# Mutating a nanobody against a Micromonosporaceae membrane protein

Target, a Micromonosporaceae membrane protein (possibly one domain of it): MKRSLASIALMGATVMLMSACQKTATGPLETRYELTGDAQATVTPSITSVDDSGEPRTVTEEKANVPWSQLLVINQGETVLEATPSKGALACRIVVEKKEVAKVTGASGQKVTCKAGVGE

Starting nanobody, numbered sequentially like the target: EVQLVESGGGLVQAGGSLRLSCAASGSTAGSYIQRWYRQAPGKQRELVASINRRGRTYYVDSVKGRFTISRDNAENTLYLQMNSLKPEDTAVYYCWDESGVHHFKVYWGQGTQVTVSS

A model of the two together, with the target as the first chain:
């Protein structure tokens, strides 16, 4: 009995979730942003998100020490933490209401980017 | 430290109006976002309305056209005008303020009860 390889032509679920998941904003959602790495490194952290009205929101520091953290309260929407270390490897982390929702560890000297959706 | 104190809650019949105030004990000139939340019995706290530093407003759909958020920066006071009230608007209403530049701080009021009877 020969087994044939069947191509999976149908990728279920991918498309339909994008259209129906908008829900009433709930809140407040405490969103914590963290950078860890070489204790002697500095970073230029950048947080982007949108506020409740859809206006862009940016929080930046020109030079900060590691470890670094920041807290925002977000009801819903996409948020991004980016940073580049002055040396060594850097890790970024986003935590929403005590749940880690993004974590990236970069190579030495590499920019890290953490992205998450907050709320629904 | 900033304290937020809500007032203006109470019992009102459906179709009535209330104006909530949130007085801050310090300057809100550095506020990035100011919000009203509400929490009905047995439900999660939900956003009602917000106003950002540029004066742009947001309303949840269930209150759009009935509620108006505003502020008076000279008096450090945030307002919520609530018109055409419905029983489903019954909740504890909280004001909320987020301010700072690099290390934001969040302030909550203690809440004021709004009860809408049919």
């Amino acid at each position: 009995m020969k087994r044939s390889l069947a191509s999976i032509a149908l990728m279920g679920a991918t498309v339909m979730l994008m259209s129906a998941c908008q829900k009433t904003a709930t809140g407040p959602l405490e969103t914590r942003y963290e950078l860890t790495g070489d204790a002697q490194a500095t970073v230029t952290p950048s947080i982007t998100s949108v506020d409740d009205s859809g206006e862009p929101r940016t929080v930046t520091e020109e030079k900060a020490n590691v470890p670094w953290s920041q807290l925002l309260v977000i009801n819903q929407g996409e948020t991004v933490l980016e940073a580049t270390p002055s040396k060594g490897a850097l890790a970024c982390r986003i935590v929403v209401e005590k749940k880690e929702v993004a974590k990236v560890t970069g190579a030495s000297g590499q920019k890290v980017t953490c992205k998450a959706g907050v709320g629904e | 430290e900033v304290q937020l104190v809500e007032s203006g809650g109470g019992l009102v019949q459906a179709g009535g109006s209330l104006r909530l105030s949130c007085a801050a004990s310090g300057s809100t000139a550095g506020s990035y976002i100011q919000r009203w939340y509400r929490q009905a019995p047995g439900k999660q706290r939900e956003l009602v309305a917000s106003i950002n530093r540029r004066g742009r407003t947001y309303y949840v759909d269930s209150v759009k056209g009935r509620f108006t958020i505003s502020r008076d920066n000279a008096e450090n006071t945030l307002y919520l005008q609530m018109n055409s009230l419905k029983p489903e608007d019954t909740a504890v209403y909280y004001c909320w303020d987020e301010s700072g530049v690099h290390h934001f701080k969040v302030y909550w009021g203690q809440g004021t009860q709004v009860t809408v009877s049919s």

All structures and binding effects here come from computation, not from measurement.

## Ser50Asn/Phe104Met

The nanobody's Ser50, in CDR2, hydrogen-bonds to target Asp52, while Phe104, in CDR3, rests on target Val59 and Leu72. The predicted effect is strongly negative, so the starting design remains the current lead. No reliable binding mode emerges. Asparagine may crowd the aspartate, or flexible methionine may be a poor substitute for a flat ring.

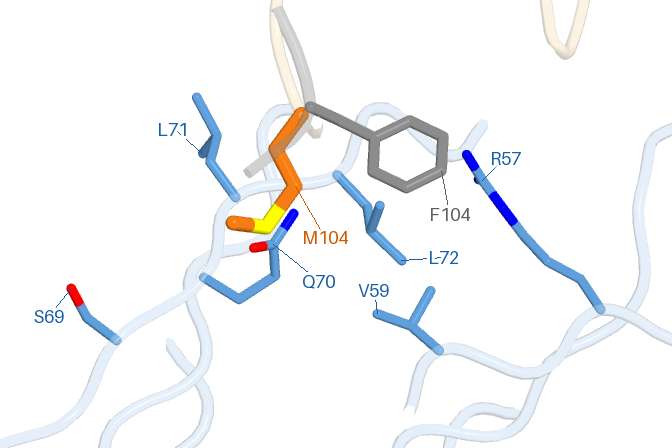
Phe104Met overlaid on the earlier pose near target Val59 and Leu72, with the old side chain gray, the new one orange and target residues blue. The close-ups each come from a single predicted structure, whose polar contacts are dashed; the description keeps to bonds found in a majority of the models.

## Glu98Gly/Phe104Tyr

Glu98, in CDR3, forms a salt bridge with target Arg57, and Phe104 covers the same hydrophobic pair. This variant has a large negative predicted effect. Its placement is uncertain, but glycine cannot supply the charge, and tyrosine may push a hydroxyl into a greasy contact.

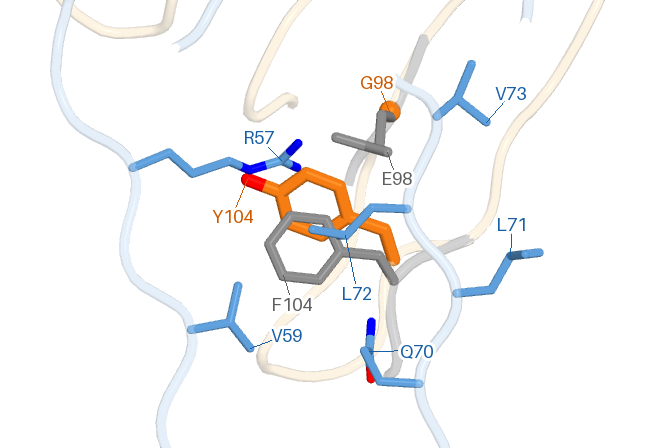
Glu98Gly/Phe104Tyr overlaid on the earlier pose near target Arg57, Val59 and Leu72.

## Tyr32Phe/Arg56Pro/Val101Ser/Phe104Ser

Tyr32, in CDR1, leans on target Arg57, and Arg56, in CDR2, pairs with target Glu55. Val101 has no lasting contact, unlike Phe104 on its hydrophobic patch. The prediction is strongly negative. The complex is poorly defined, plausibly because a salt bridge and a large nonpolar side chain disappear together.

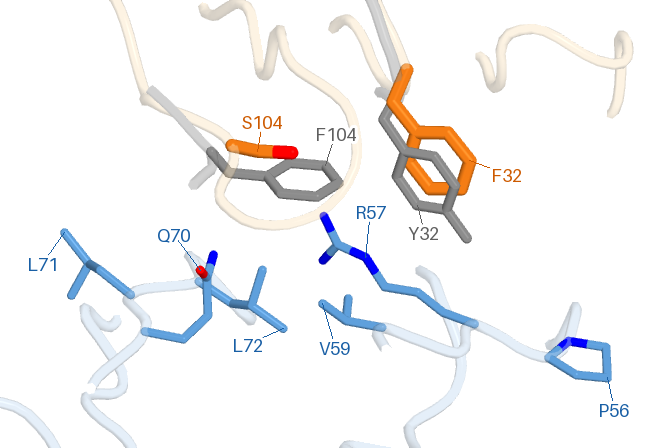
Tyr32Phe and Phe104Ser overlaid on the earlier pose near target Arg57, Val59 and Leu72.

## Tyr32Asp/Ser50Ala

These mutations replace the ring against target Arg57 and the hydroxyl bonded to target Asp52. The predicted effect is negative, with no dependable pose. Aspartate could in principle pair with the arginine, but it offers little packing surface and may be repelled by the target's nearby acids.

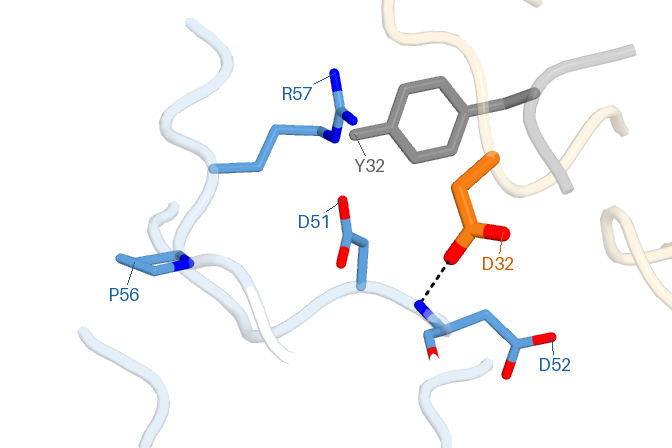
Tyr32Asp beside target Asp51, Asp52 and Arg57.

## Ile33Trp/Glu98Met

Ile33, in CDR1, only grazes target Asp51, Asp52 and Arg57, while Glu98 holds the salt bridge to Arg57. The predicted effect is about neutral, and the current lead stays. The nanobody docks differently, with Trp33 on target Gln76 and Gly77, and Met98 on target Val50 and Glu78. The tie therefore says little about whether the original site tolerates these residues.

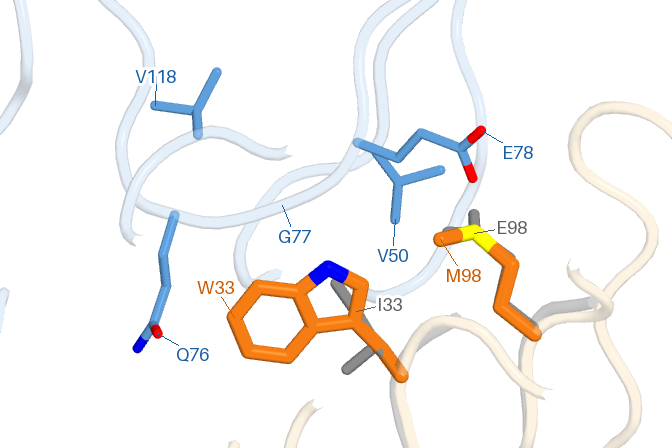
Ile33Trp/Glu98Met near target Val50, Gln76, Gly77 and Glu78, with the old binder overlaid on the new pose.

## Arg35Ser/His103Phe

Arg35, in CDR1, makes both a salt bridge to target Asp52 and a hydrogen bond to the backbone of target Val73. His103, in CDR3, brushes target Glu61 and Gln70. A sharply negative prediction follows, without a credible docking arrangement. Serine is probably too short to link the two target segments as arginine does.

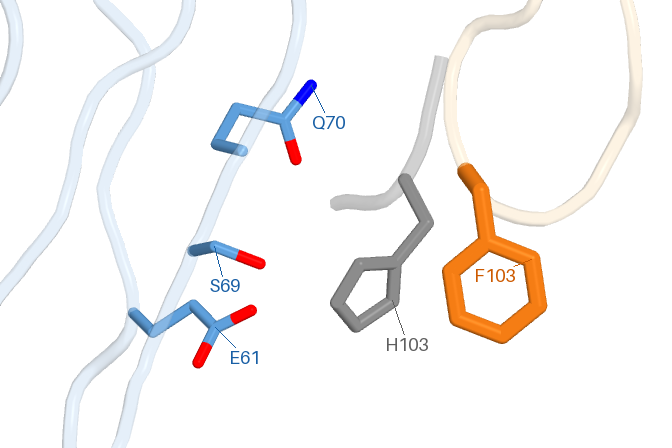
His103Phe overlaid on the earlier pose near target Glu61 and Gln70.

## Arg54Gly/Tyr58Arg

Within CDR2, Arg54 pairs with target Glu55 and Tyr58 lies against target Asp52. The predicted effect comes out negative, and the binding mode is unresolved. A positive charge elsewhere in the loop apparently cannot make up for losing the salt bridge and the ring.

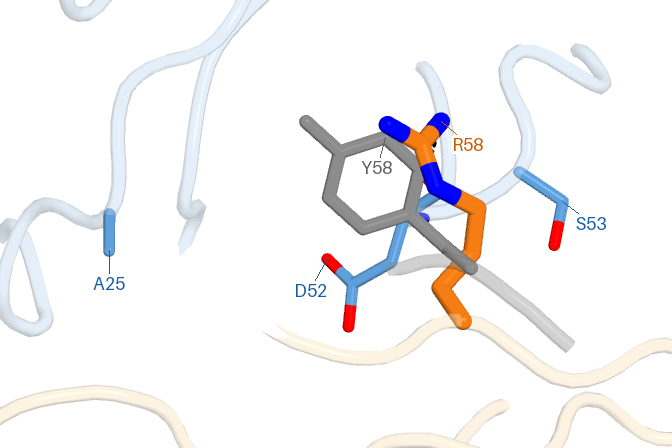
Tyr58Arg beside target Asp52 and Ser53.

## Arg35Gly/Ser50Ala/His102Pro/Phe104Arg

Arg35 and Ser50 both hold target Asp52, His102 lightly touches target Thr60 and Glu61, and Phe104 sits on target Val59 and Leu72. Together the mutations are predicted to be strongly negative. No convincing complex forms, perhaps because the aspartate loses two partners while the hydrophobic patch is offered a charge.

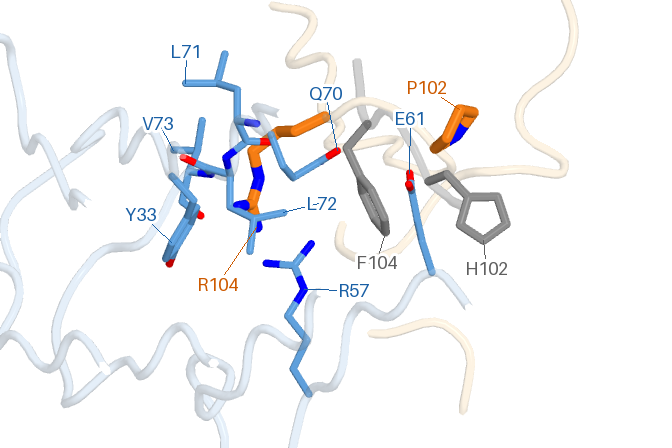
His102Pro and Phe104Arg overlaid on the earlier pose near target Glu61, Gln70 and Leu72.

## Tyr58Gly/Phe104Met

This variant replaces the rings on target Asp52 and on target Val59 and Leu72. The predicted effect is large and negative, and the pose is uncertain. Phe104Met has now accompanied two setbacks, which makes it suspect, though lost tyrosine packing could also explain this one.

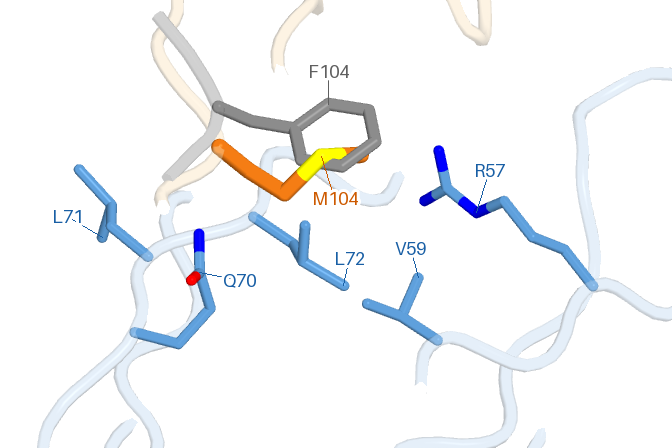
Phe104Met beside target Val59 and Leu72.

## Tyr32Phe/Ser50Gln/Arg56Tyr/Thr57Arg

Tyr32 contacts target Arg57, Ser50 bonds to target Asp52, and Arg56 pairs with target Glu55. The nanobody's Thr57 just reaches target Ser53. For this set, the prediction is heavily negative, with no trustworthy placement. Glutamine may be too long for the serine's spot, and tyrosine cannot form the salt bridge.

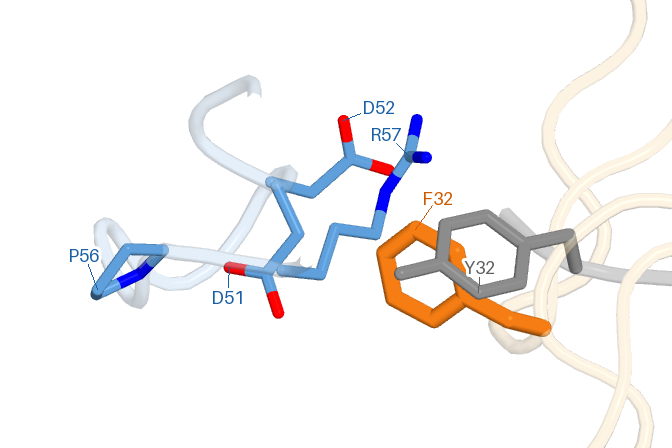
Tyr32Phe beside target Pro56 and Arg57.

## Arg35Thr/Arg54Ala/Val101Asn/His103Thr

The two arginines pair with target Asp52 and Glu55 respectively, whereas Val101 and His103 make little or no contact. The predicted effect is negative. The model settles on no clear pose, and removing two positive charges facing an acidic stretch is the likeliest cause.

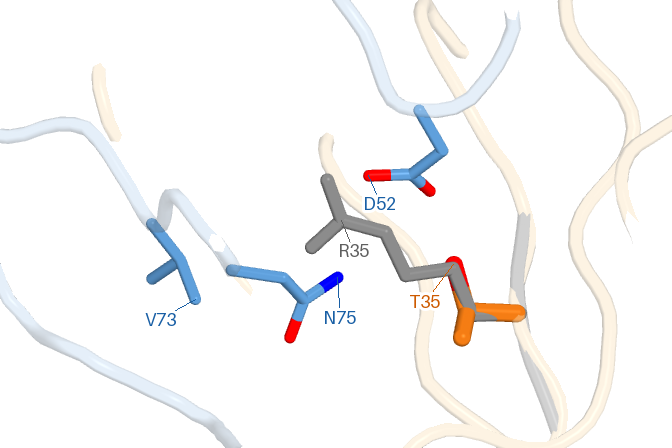
Arg35Thr overlaid on the earlier pose near target Asp52, Val73 and Asn75.

## Tyr32Trp/Gly100Pro/His103Leu/Lys105Arg

Tyr32 rests on target Arg57, and His103 skims target Glu61 and Gln70. Gly100 and Lys105, both in CDR3, have no steady partners. The predicted effect is strongly positive, and this variant becomes the current lead.

Trp32 reaches target Val59, and Leu103 lies against target Val59, Glu61 and Gln70. The gain plausibly comes from extra nonpolar coverage around the valine, with the charged anchors left in place. Pro100 and Arg105 still make no lasting contact, though proline may stiffen the loop. None of the four can be credited individually.

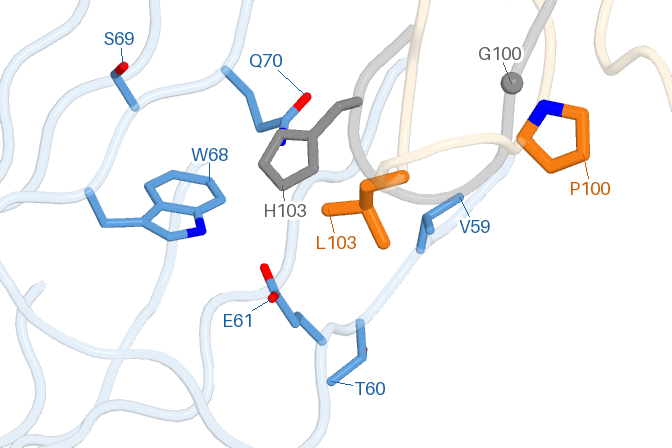
His103Leu and Gly100Pro near target Val59, Glu61 and Gln70.

## Asn52Arg/Leu103Arg

The nanobody's Asn52, in CDR2, hydrogen-bonds to target Asp51 and Glu55, and Leu103 makes the packing just described. Here the predicted effect is strongly negative.

Arg52 gains a salt bridge to target Asp51. Arg103 touches target Gln70 and bonds backbone to backbone with target Leu71, which Val106 also now contacts. However, Ile33 and Ser50 lose their packing on target Asp51 and Asp52, and Arg54 loses its salt bridge to target Glu55. The long side chains seem to disrupt more than they add.

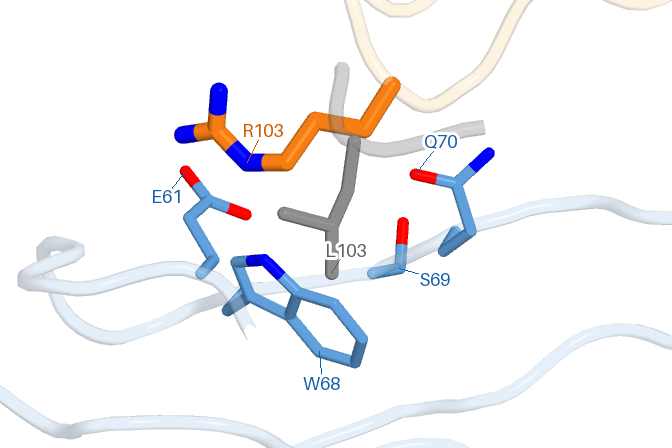
Leu103Arg near target Glu61 and Gln70, with the old binder overlaid on the new pose.

## Ile33Pro/Val106Leu

In the current lead, Ile33 sits against target Asp51, and Val106, in CDR3, against target Val73. The pair has a large negative predicted effect and yields no reliable complex. Proline may distort the backbone near Trp32 and Arg35, although leucine could contribute too.

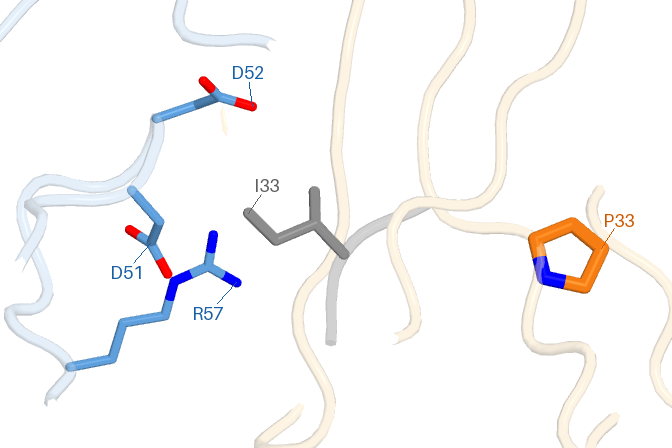
Ile33Pro overlaid on the earlier pose near target Asp51, Asp52 and Arg57.

## Ser99Leu/Val106Ile

Ser99, in CDR3, has no stable contact, and Val106 touches target Val73. The predicted effect is positive, so both mutations are carried forward. Ile106 covers target Leu72 as well as Val73, suggesting that one extra carbon improves the hydrophobic fit. Leu99 finds no steady partner, so the contacts cannot explain any role it has.

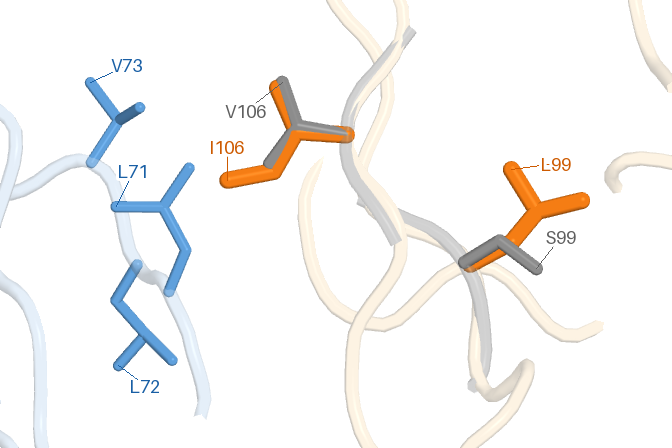
Ser99Leu/Val106Ile near target Leu72 and Val73.

## Ile33Leu/Ile106Arg

Ile33 contacts target Asp51, while Ile106 spans target Leu72 and Val73. A positive predicted effect makes this variant the current lead.

Leu33 keeps the aspartate contact. Arg106 lies along target Leu71 and hydrogen-bonds to its backbone, so it may help by combining a nonpolar stem with a tip suited to a strand's backbone. Elsewhere, Trp32 picks up target Arg57, and Arg35 and Leu47 pick up target Pro28. Framework residues Tyr37 and Arg45 let go of target Asn75 and Pro28 respectively. The benefit could lie in this wider adjustment.

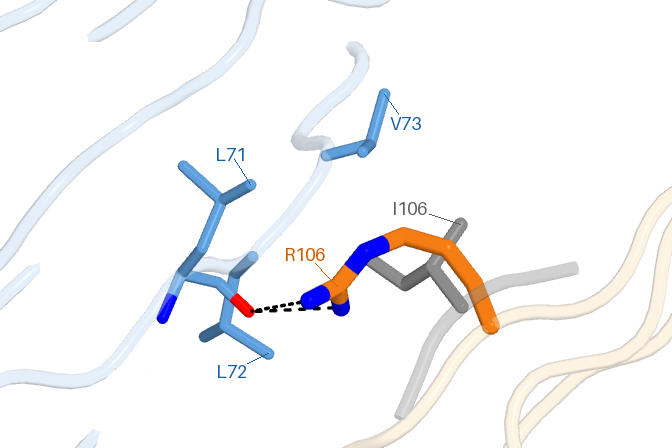
Ile106Arg beside target Leu71, Leu72 and Val73.

## Arg56Pro/Thr57Ser

Both CDR2 residues now only brush target Ser53, with Arg56 also grazing target Glu55. The prediction is strongly negative, and no clear pose remains. Such faint contacts do not explain the drop, but proline might bend the loop that positions Asn52, Arg54 and Tyr58.

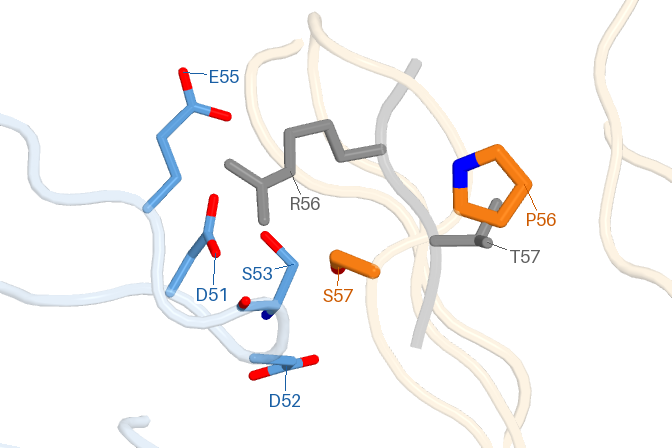
Arg56Pro/Thr57Ser overlaid on the earlier pose near target Ser53 and Glu55.

## Leu33Ala/Leu103Ile

Leu33 rests on target Asp51, and Leu103 on target Glu61 and Gln70. The predicted effect is negative by a wide margin.

The nanobody shifts, leaving Ala33 without a steady contact and Ile103 on target Val59 instead. Framework residues gain some contacts, but Arg35 and Leu47 leave target Pro28, and Arg54 no longer packs on target Glu55. Alanine may be too small, or isoleucine's earlier branching may fit poorly.

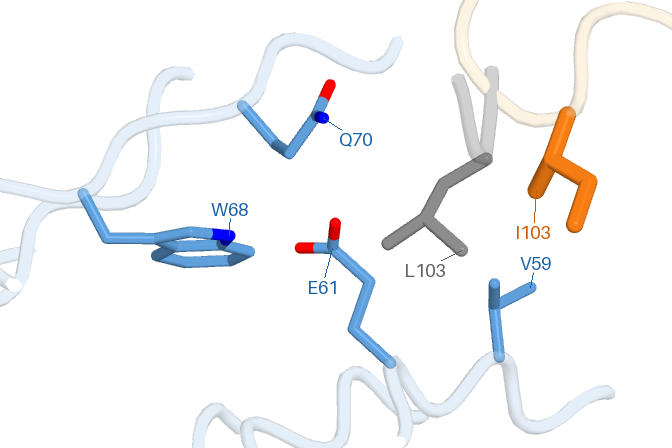
Leu103Ile near target Val59, Glu61 and Gln70.

## What the predictions favor

The best design overall is the Ile33Leu/Ile106Arg variant, with a confidently modelled interface and a far better prediction than the start. In total it carries Tyr32Trp/Ile33Leu/Ser99Leu/Gly100Pro/His103Leu/Lys105Arg/Val106Arg.

Final sequence: EVQLVESGGGLVQAGGSLRLSCAASGSTAGSWLQRWYRQAPGKQRELVASINRRGRTYYVDSVKGRFTISRDNAENTLYLQMNSLKPEDTAVYYCWDELPVHLFRRYWGQGTQVTVSS

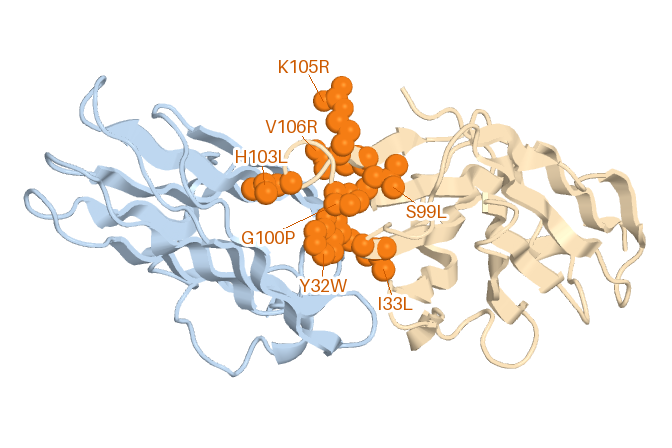
The whole final complex, with the target pale blue, the binder pale orange and side chains that differ from the start as orange spheres.

At the target's acidic Asp51, Asp52 and Glu55, the predictions favor precisely placed polar partners: positive charges at nanobody positions 35 and 54, and compact hydrogen-bond donors at Ser50 and Asn52. Tyr58 and Leu33 pack alongside, and the nanobody's Glu98 answers target Arg57.

On the neighboring strands, they favor nonpolar bulk: Trp32 on target Arg57 and Val59, Phe104 on target Val59 and Leu72, Trp96 on target Val73, and Leu103 on target Glu61 and Gln70. Position 106 accepts hydrophobic isoleucine or an arginine that reaches the target backbone. Framework Tyr37 and Leu47 cover target Pro28.

The predictions argue against replacing Arg35, Ser50, Arg54 or Phe104, putting proline at 33 or 56, and adding arginines merely because the target surface is acidic. Since every variant combines mutations, these are patterns across variants, and no single residue's effect is isolated.